# Nanobody variants against adenosylmethionine decarboxylase

The target was adenosylmethionine decarboxylase from Vibrionaceae.

Target sequence: MDSRGYHYLIDIKTESPHLNNEKALKDNFNDILNESEFNVVGFLDKKFEGGGGGVTGVFLLSESHLSYHTYPENNYISIDLYTCGKEPKNEDLNKIKIAFSPIEKINISRVERGINGTETKTS

Starting nanobody, numbered sequentially along the chain: QLQLVESGGGLVQAGGSLRLSCTASGSTDFMGWFRQGPGKEREFVAYIDVSDGITYYADSVKGRFTISRDNAKNTLYLQMNSLKSEDTAVYYCAALSEEGETSYYVWGKGTRVTVSS

This is the structural model for those sequences.
Amino acid sequence: MDSRGYHYLIDIKTESPHLNNEKALKDNFNDILNESEFNVVGFLDKKFEGGGGGVTGVFLLSESHLSYHTYPENNYISIDLYTCGKEPKNEDLNKIKIAFSPIEKINISRVERGINGTETKTS
Amino acid sequence: QLQLVESGGGLVQAGGSLRLSCTASGSTDFMGWFRQGPGKEREFVAYIDVSDGITYYADSVKGRFTISRDNAKNTLYLQMNSLKSEDTAVYYCAALSEEGETSYYVWGKGTRVTVSS
Repeated sequence: MDSRGYHYLIDIKTESPHLNNEKALKDNFNDILNESEFNVVGFLDKKFEGGGGGVTGVFLLSESHLSYHTYPENNYISIDLYTCGKEPKNEDLNKIKIAFSPIEKINISRVERGINGTETKTS
Repeated sequence: QLQLVESGGGLVQAGGSLRLSCTASGSTDFMGWFRQGPGKEREFVAYIDVSDGITYYADSVKGRFTISRDNAKNTLYLQMNSLKSEDTAVYYCAALSEEGETSYYVWGKGTRVTVSS
């Protein structure tokens, strides 16, 4: 069976002032995705009043999804980009880095998904 | 230990030009230039990807600023033309330092640019 997908797990510790700003988060990711090879089909988000006002957002893409969870009190965002077939280009990842600058730390992990294509995490 | 040193800042009249330099103590993947104006947060200015040379600019500087790199000298440049008073800021260069799976951003001390009317 050849049903491969790729899961990009992106973790950023950042001093970005927008981690509790629903509109800024949506606009930044929407701009990135519109300039990519991915096609946005839908979007849903929610801001949580507990803690620092964290935001969860999910973009439905034509064959994939992008989601994010912010933790403003920890200066932290986690981003999941799951794709079927095509992968983000280096430009897409660079735009994410730019959108959340200034960054203190970043980790990007790529995991291959699929029954016959599962591989160990790469660094 | 990776160290970044910016230079080239100074006082310039509006409409003028400056060229900033950032020299690294060793080979590195330069990330780009950032700035912090009076009473403002640090903001993105320009970025250059070391692997493919693609450049990115903030809308406020596009067409006026040019980022470039000299790998032989471990030096990153920012050519700033048509300067405006709102370009007044401390300018920082940034680069990546990798430790395992984690990339840490290393920042220079900054160089001050003042644009007078």

All structures and outcomes described here were predicted by computer, and none was measured in an experiment.

## Variant 1: positions 54 and 103

The starting nanobody was the first incumbent, the best design so far against which a variant was judged. It received two mutations: I to T at position 54 and S to Y at position 103. I54 had rested against target E91, and the backbone of S103 had formed a hydrogen bond with that of target I106.

Computed binding went down sharply, and the variant could not be placed reliably on the target. A bulky tyrosine may have crowded the paired backbones, although the shorter, more polar threonine could also have contributed.

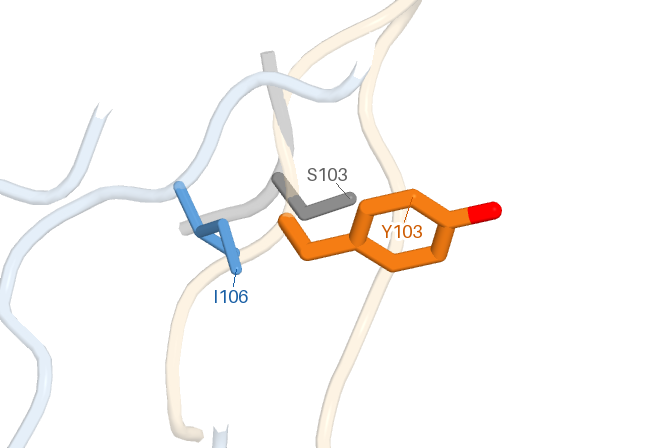
S to Y at position 103 beside target I106, with the old side chain in gray, the new one in orange and the target in blue. Here and below, any dashes link polar atoms that lie close in one sampled model; the text counts only contacts that most of the models share.

## Variant 2: positions 56 and 104

This variant combined Y to W at position 56 with Y to N at position 104. Y56 had lain against target E91, N94, K95 and I98, a helical patch, while Y104 had touched target K105.

The result was a large predicted loss, with no dependable bound structure. Tryptophan may have fitted the patch poorly, or asparagine may have offered the lysine too little surface. The two effects could not be separated.

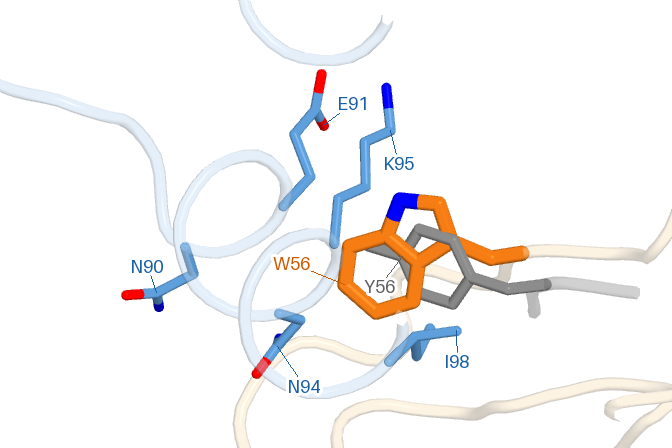
Y to W at position 56, with target N90, E91, N94, K95 and I98.

## Variant 3: position 56

The single mutation Y to F at position 56 removed only the hydroxyl from the ring that had contacted target E91, N94, K95 and I98.

Computed binding fell steeply, and no trustworthy complex emerged. Since phenylalanine kept the ring, aromatic packing alone was apparently insufficient. The hydroxyl probably served a polar role among these largely polar neighbors, although the starting model showed no hydrogen bond from it to the target.

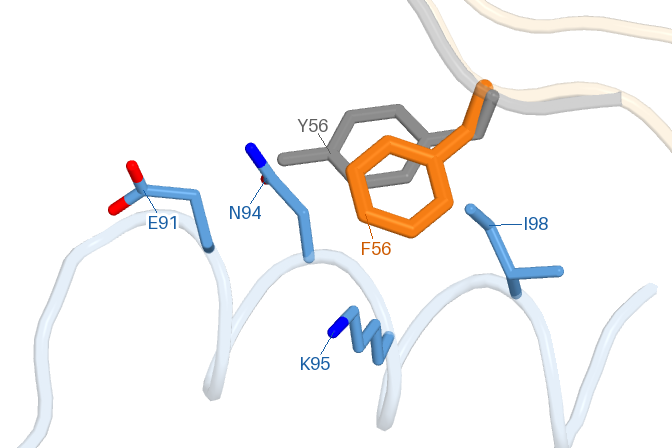
Y to F at position 56, overlaid on the incumbent's pose, with target E91, N94, K95 and I98.

## Variant 4: positions 47 and 102

The mutations were Y to R at position 47 and T to V at position 102. Y47 had hydrogen-bonded to target N94 and leaned on both N94 and I98. T102 had contacted target K105.

A large predicted loss followed, leaving the nanobody's placement uncertain. Charged arginine may have suited the hydrophobic target I98 poorly, and valine removed a potentially useful hydroxyl. Either mutation could have been responsible.

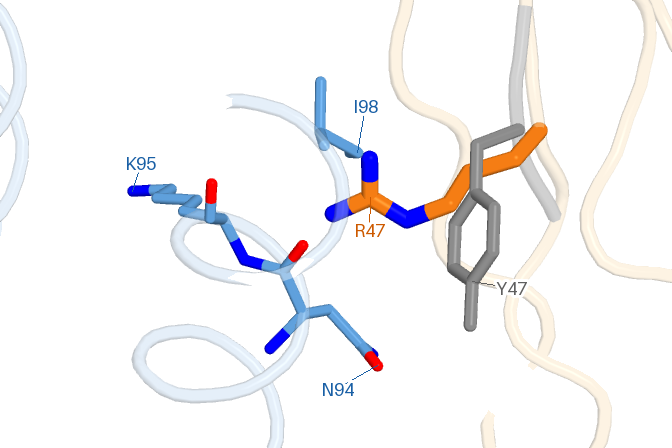
Y to R at position 47, overlaid on the incumbent's pose, with target N94, K95 and I98.

## Variant 5: positions 101 and 103

Here E to Q at position 101 accompanied S to V at position 103. E101 had made a backbone hydrogen bond to target N107 and touched target S123, while S103 had paired with the backbone of target I106.

The variant ranked far below the incumbent in computed binding, and its contacts could not be assigned. Valine generally favors strands, so any harm at position 103 more plausibly came from its branched bulk or missing hydroxyl than from its backbone preference.

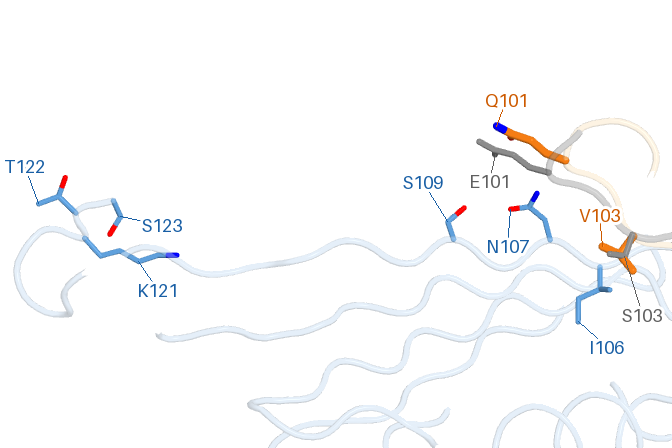
E to Q at position 101 and S to V at position 103, with target I106, N107, S109, K121, T122 and S123.

## Variant 6: positions 56 and 103

Y to F at position 56 was next paired with S to N at position 103. The tyrosine had covered the target's helical patch, and the serine had bonded to target I106 through its backbone.

Again the predicted loss was large and no reliable arrangement was found. The phenylalanine had done comparable damage alone, so this variant revealed little about asparagine.

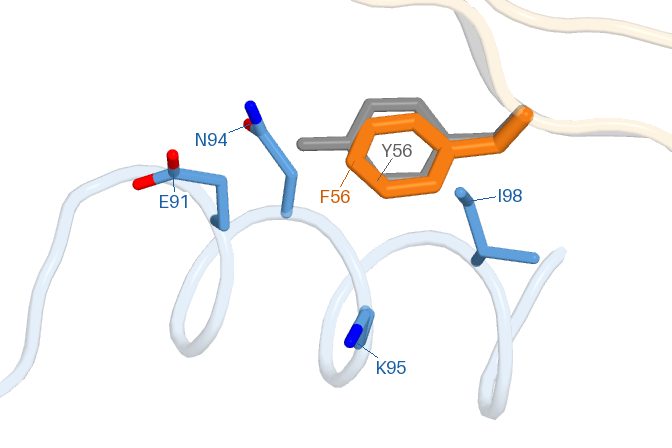
Y to F at position 56, superimposed on the incumbent's pose, near target E91, N94, K95 and I98.

## Variant 7: position 104

The mutation Y to K at position 104 replaced a ring that had rested on target K105 with a flexible, positively charged chain.

Computed binding was essentially unchanged, and the starting design remained the incumbent. The new lysine only grazed target E104 and K105. Elsewhere, nanobody F30 gained contact with target N94, while nanobody Y47 lost its hydrogen bond and packing there. The ring at position 104 therefore seemed dispensable.

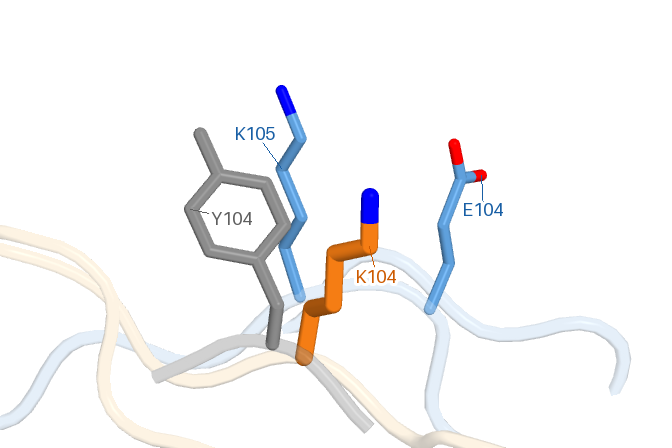
Y to K at position 104, with target E104 and K105.

## Variant 8: positions 47 and 98

This variant carried Y to V at position 47 and E to K at position 98. Y47 had engaged target N94 and I98, whereas nanobody E98 had made no lasting contact with the target.

Computed binding went up, and both mutations passed into the new incumbent. Neither new residue touched the target consistently, but nanobody F30 now lay against target N94 and K97, and nanobody L96 also reached K97. The smaller side chain or the charge reversal may have let the nanobody settle differently, though neither mutation could be credited alone.

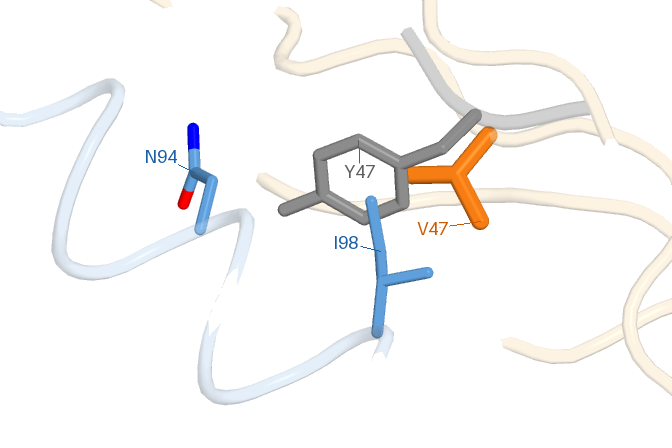
Y to V at position 47, with target N94 and I98.

## Variant 9: positions 104 and 105

Two neighbors changed together: Y to E at position 104 and Y to W at position 105. The tyrosines had contacted target K105 and I103, respectively.

Predicted binding held about level, and neither mutation was kept. The glutamate formed a salt bridge with target K105, while the tryptophan hydrogen-bonded to target S101 and covered target P102 and I103. The cost of stripping water from these polar groups may have offset the added interactions.

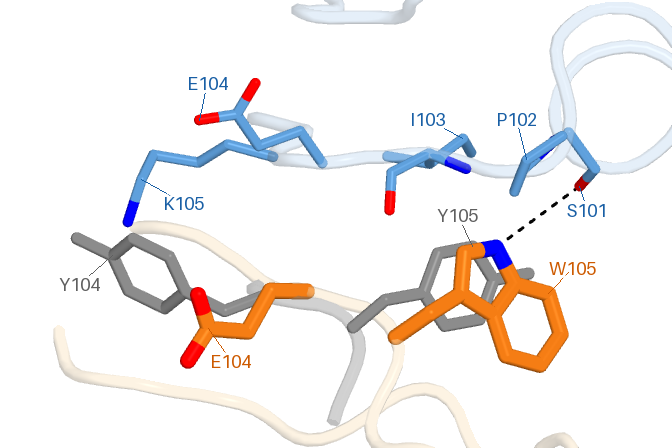
Y to W at position 105 and Y to E at position 104, with target S101, P102, I103, E104 and K105.

## Variant 10: positions 30 and 105

The mutations F to E at position 30 and Y to K at position 105 exchanged two rings for charged groups. F30 had sat against target N94 and K97, and Y105 against target I103.

The predicted loss was severe, with no well-defined complex. Losing the phenylalanine's packing or putting a charge beside the target's isoleucine could each have explained it.

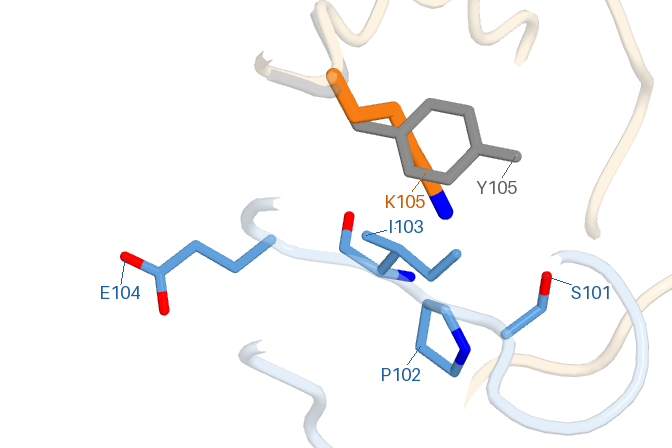
Y to K at position 105, overlaid on the incumbent's pose, with target S101, P102, I103 and E104.

## Variant 11: positions 102 and 103

T to L at position 102 was combined with S to I at position 103. In the incumbent, T102 had only brushed target I106 and N107, and S103 had retained its backbone bond to I106.

Computed binding dropped a long way, and the bound geometry was unresolved. All four replacements of S103 were larger than serine and appeared in variants with heavy predicted losses. This suggested limited room beside the target strand, although each had come with a second mutation.

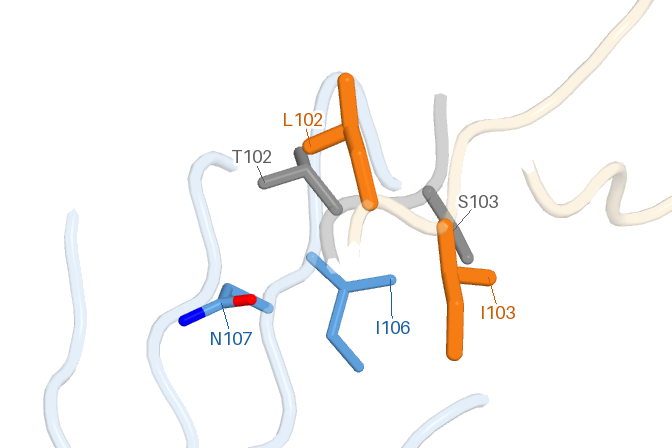
S to I at position 103 and T to L at position 102, with target I106 and N107.

## Variant 12: position 101

E to Q at position 101 was now made alone. The glutamate had been linked to target N107 by a backbone hydrogen bond.

There was no appreciable change in computed binding, so the incumbent stood. Glutamine kept the same bond, suggesting that the charge mattered little. This pointed to the valine at position 103 as the likelier cause of the loss in variant 5, though the two variants had different parents.

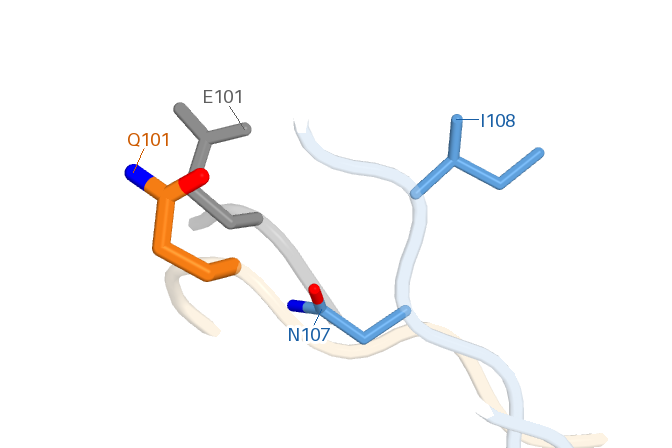
E to Q at position 101, with target N107 and I108.

## Variant 13: position 105

The mutation Y to Q at position 105 put a neutral amide in place of the ring that had touched target I103.

It brought a predicted gain and was carried forward. Glutamine kept that contact, added packing against target E104 and restored a backbone hydrogen bond to E104 seen in the starting design. Nanobody V47 also reached target I98. A slimmer, uncharged side chain may have let the backbones pair more easily.

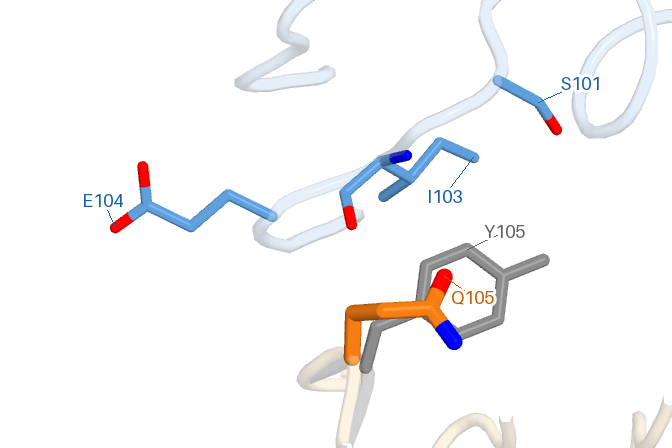
Y to Q at position 105, with target S101, I103 and E104.

## Variant 14: positions 47 and 97

V to Y at position 47 reinstated the original residue, alongside S to V at position 97. V47 had touched target I98, while nanobody S97 had lacked any persistent target contact.

Computed binding rose, and this variant became the incumbent. Tyrosine also rested on target I98, and the new valine found no steady partner on the target, so the contacts did not explain the gain. Because position 47 had changed in opposite directions in two improved variants, the accompanying mutations at positions 97 and 98 may have helped indirectly, perhaps by shaping their loop.

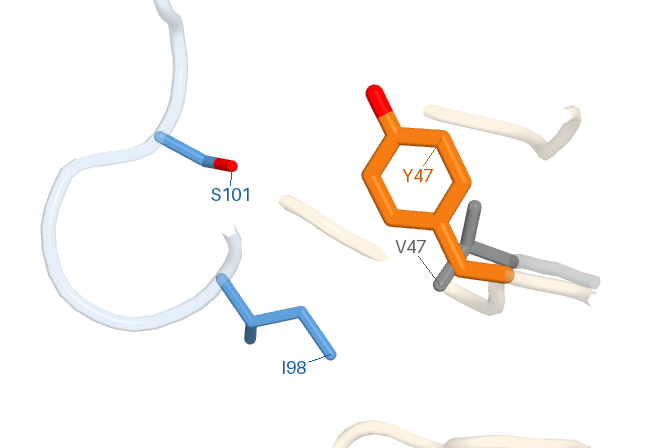
V to Y at position 47, with target I98 and S101.

## Variant 15: position 54

I to Y at position 54 enlarged a side chain that had packed against target E91.

The outcome was a predicted loss, and the isoleucine was retained. Tyrosine still touched E91 but found no additional partner. Its longer, flatter shape may have fitted less well, although the contacts gave no clear reason.

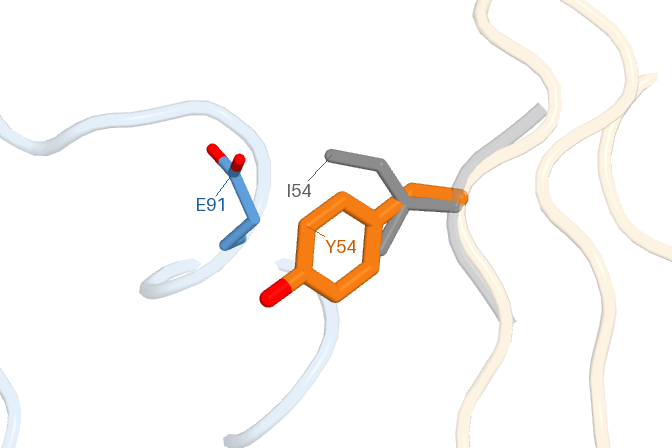
I to Y at position 54, with target E91.

## Variant 16: position 49

D to N at position 49 neutralized a residue that had hydrogen-bonded to target N94, while hardly altering its size.

Computed binding went down greatly, and the mutation was discarded. Asparagine lost the hydrogen bond and made only glancing contact with N94. The charged carboxylate was probably a much better acceptor for the target's amide.

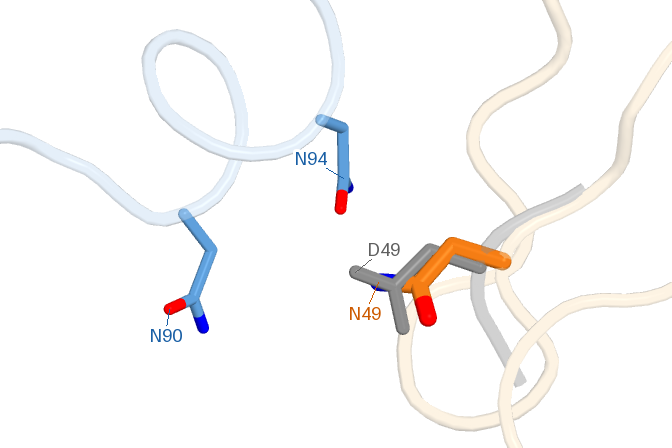
D to N at position 49, with target N90 and N94.

## The final design and what the predictions favored

Variant 14 was the best design overall, far ahead of the start in predicted binding. It differed by three mutations: S to V at position 97, E to K at position 98 and Y to Q at position 105.

Final nanobody: QLQLVESGGGLVQAGGSLRLSCTASGSTDFMGWFRQGPGKEREFVAYIDVSDGITYYADSVKGRFTISRDNAKNTLYLQMNSLKSEDTAVYYCAALVKEGETSYQVWGKGTRVTVSS

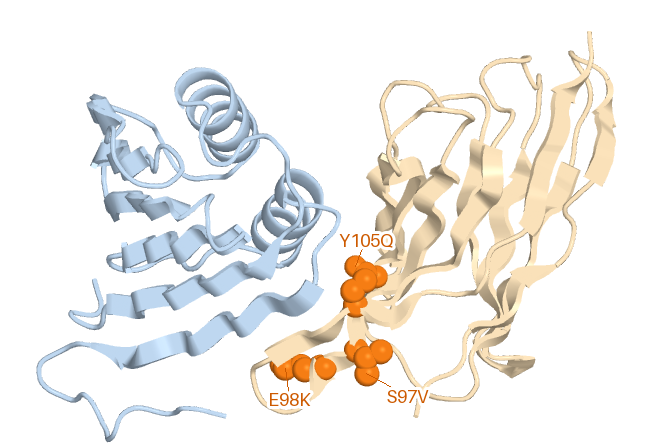
The whole final complex, with the target in pale blue, the nanobody in pale orange and side chains that differ from the start as orange spheres.

In the confidently modelled final complex, nanobody F30, F44, Y47 and Y56 gathered around I98 on the target's helical patch, while nanobody F30 and L96 met target K97. Nanobody D49 and Y56 both hydrogen-bonded to target N94. The predictions strongly favored aspartate over asparagine at position 49 and tyrosine over phenylalanine at 56, and preferred isoleucine to tyrosine at 54. Position 47 accommodated tyrosine or valine.

Along the target strand, nanobody E101, S103 and Q105 made backbone hydrogen bonds to target N107, I106 and E104, respectively, while nanobody F34 and W107 contacted the adjoining target loop at P102. Here the predictions favored glutamine at position 105 and probably a small serine at 103, with more freedom at 101 and 104. On the weaker evidence of paired mutations, they discouraged bulk at 103, purely hydrophobic residues at 102 and charges at 30, 47 or 105. Overall, they favored a binder that surrounded target I98 with rings, supplied polar partners for target N94 and kept its backbone paired with the target strand.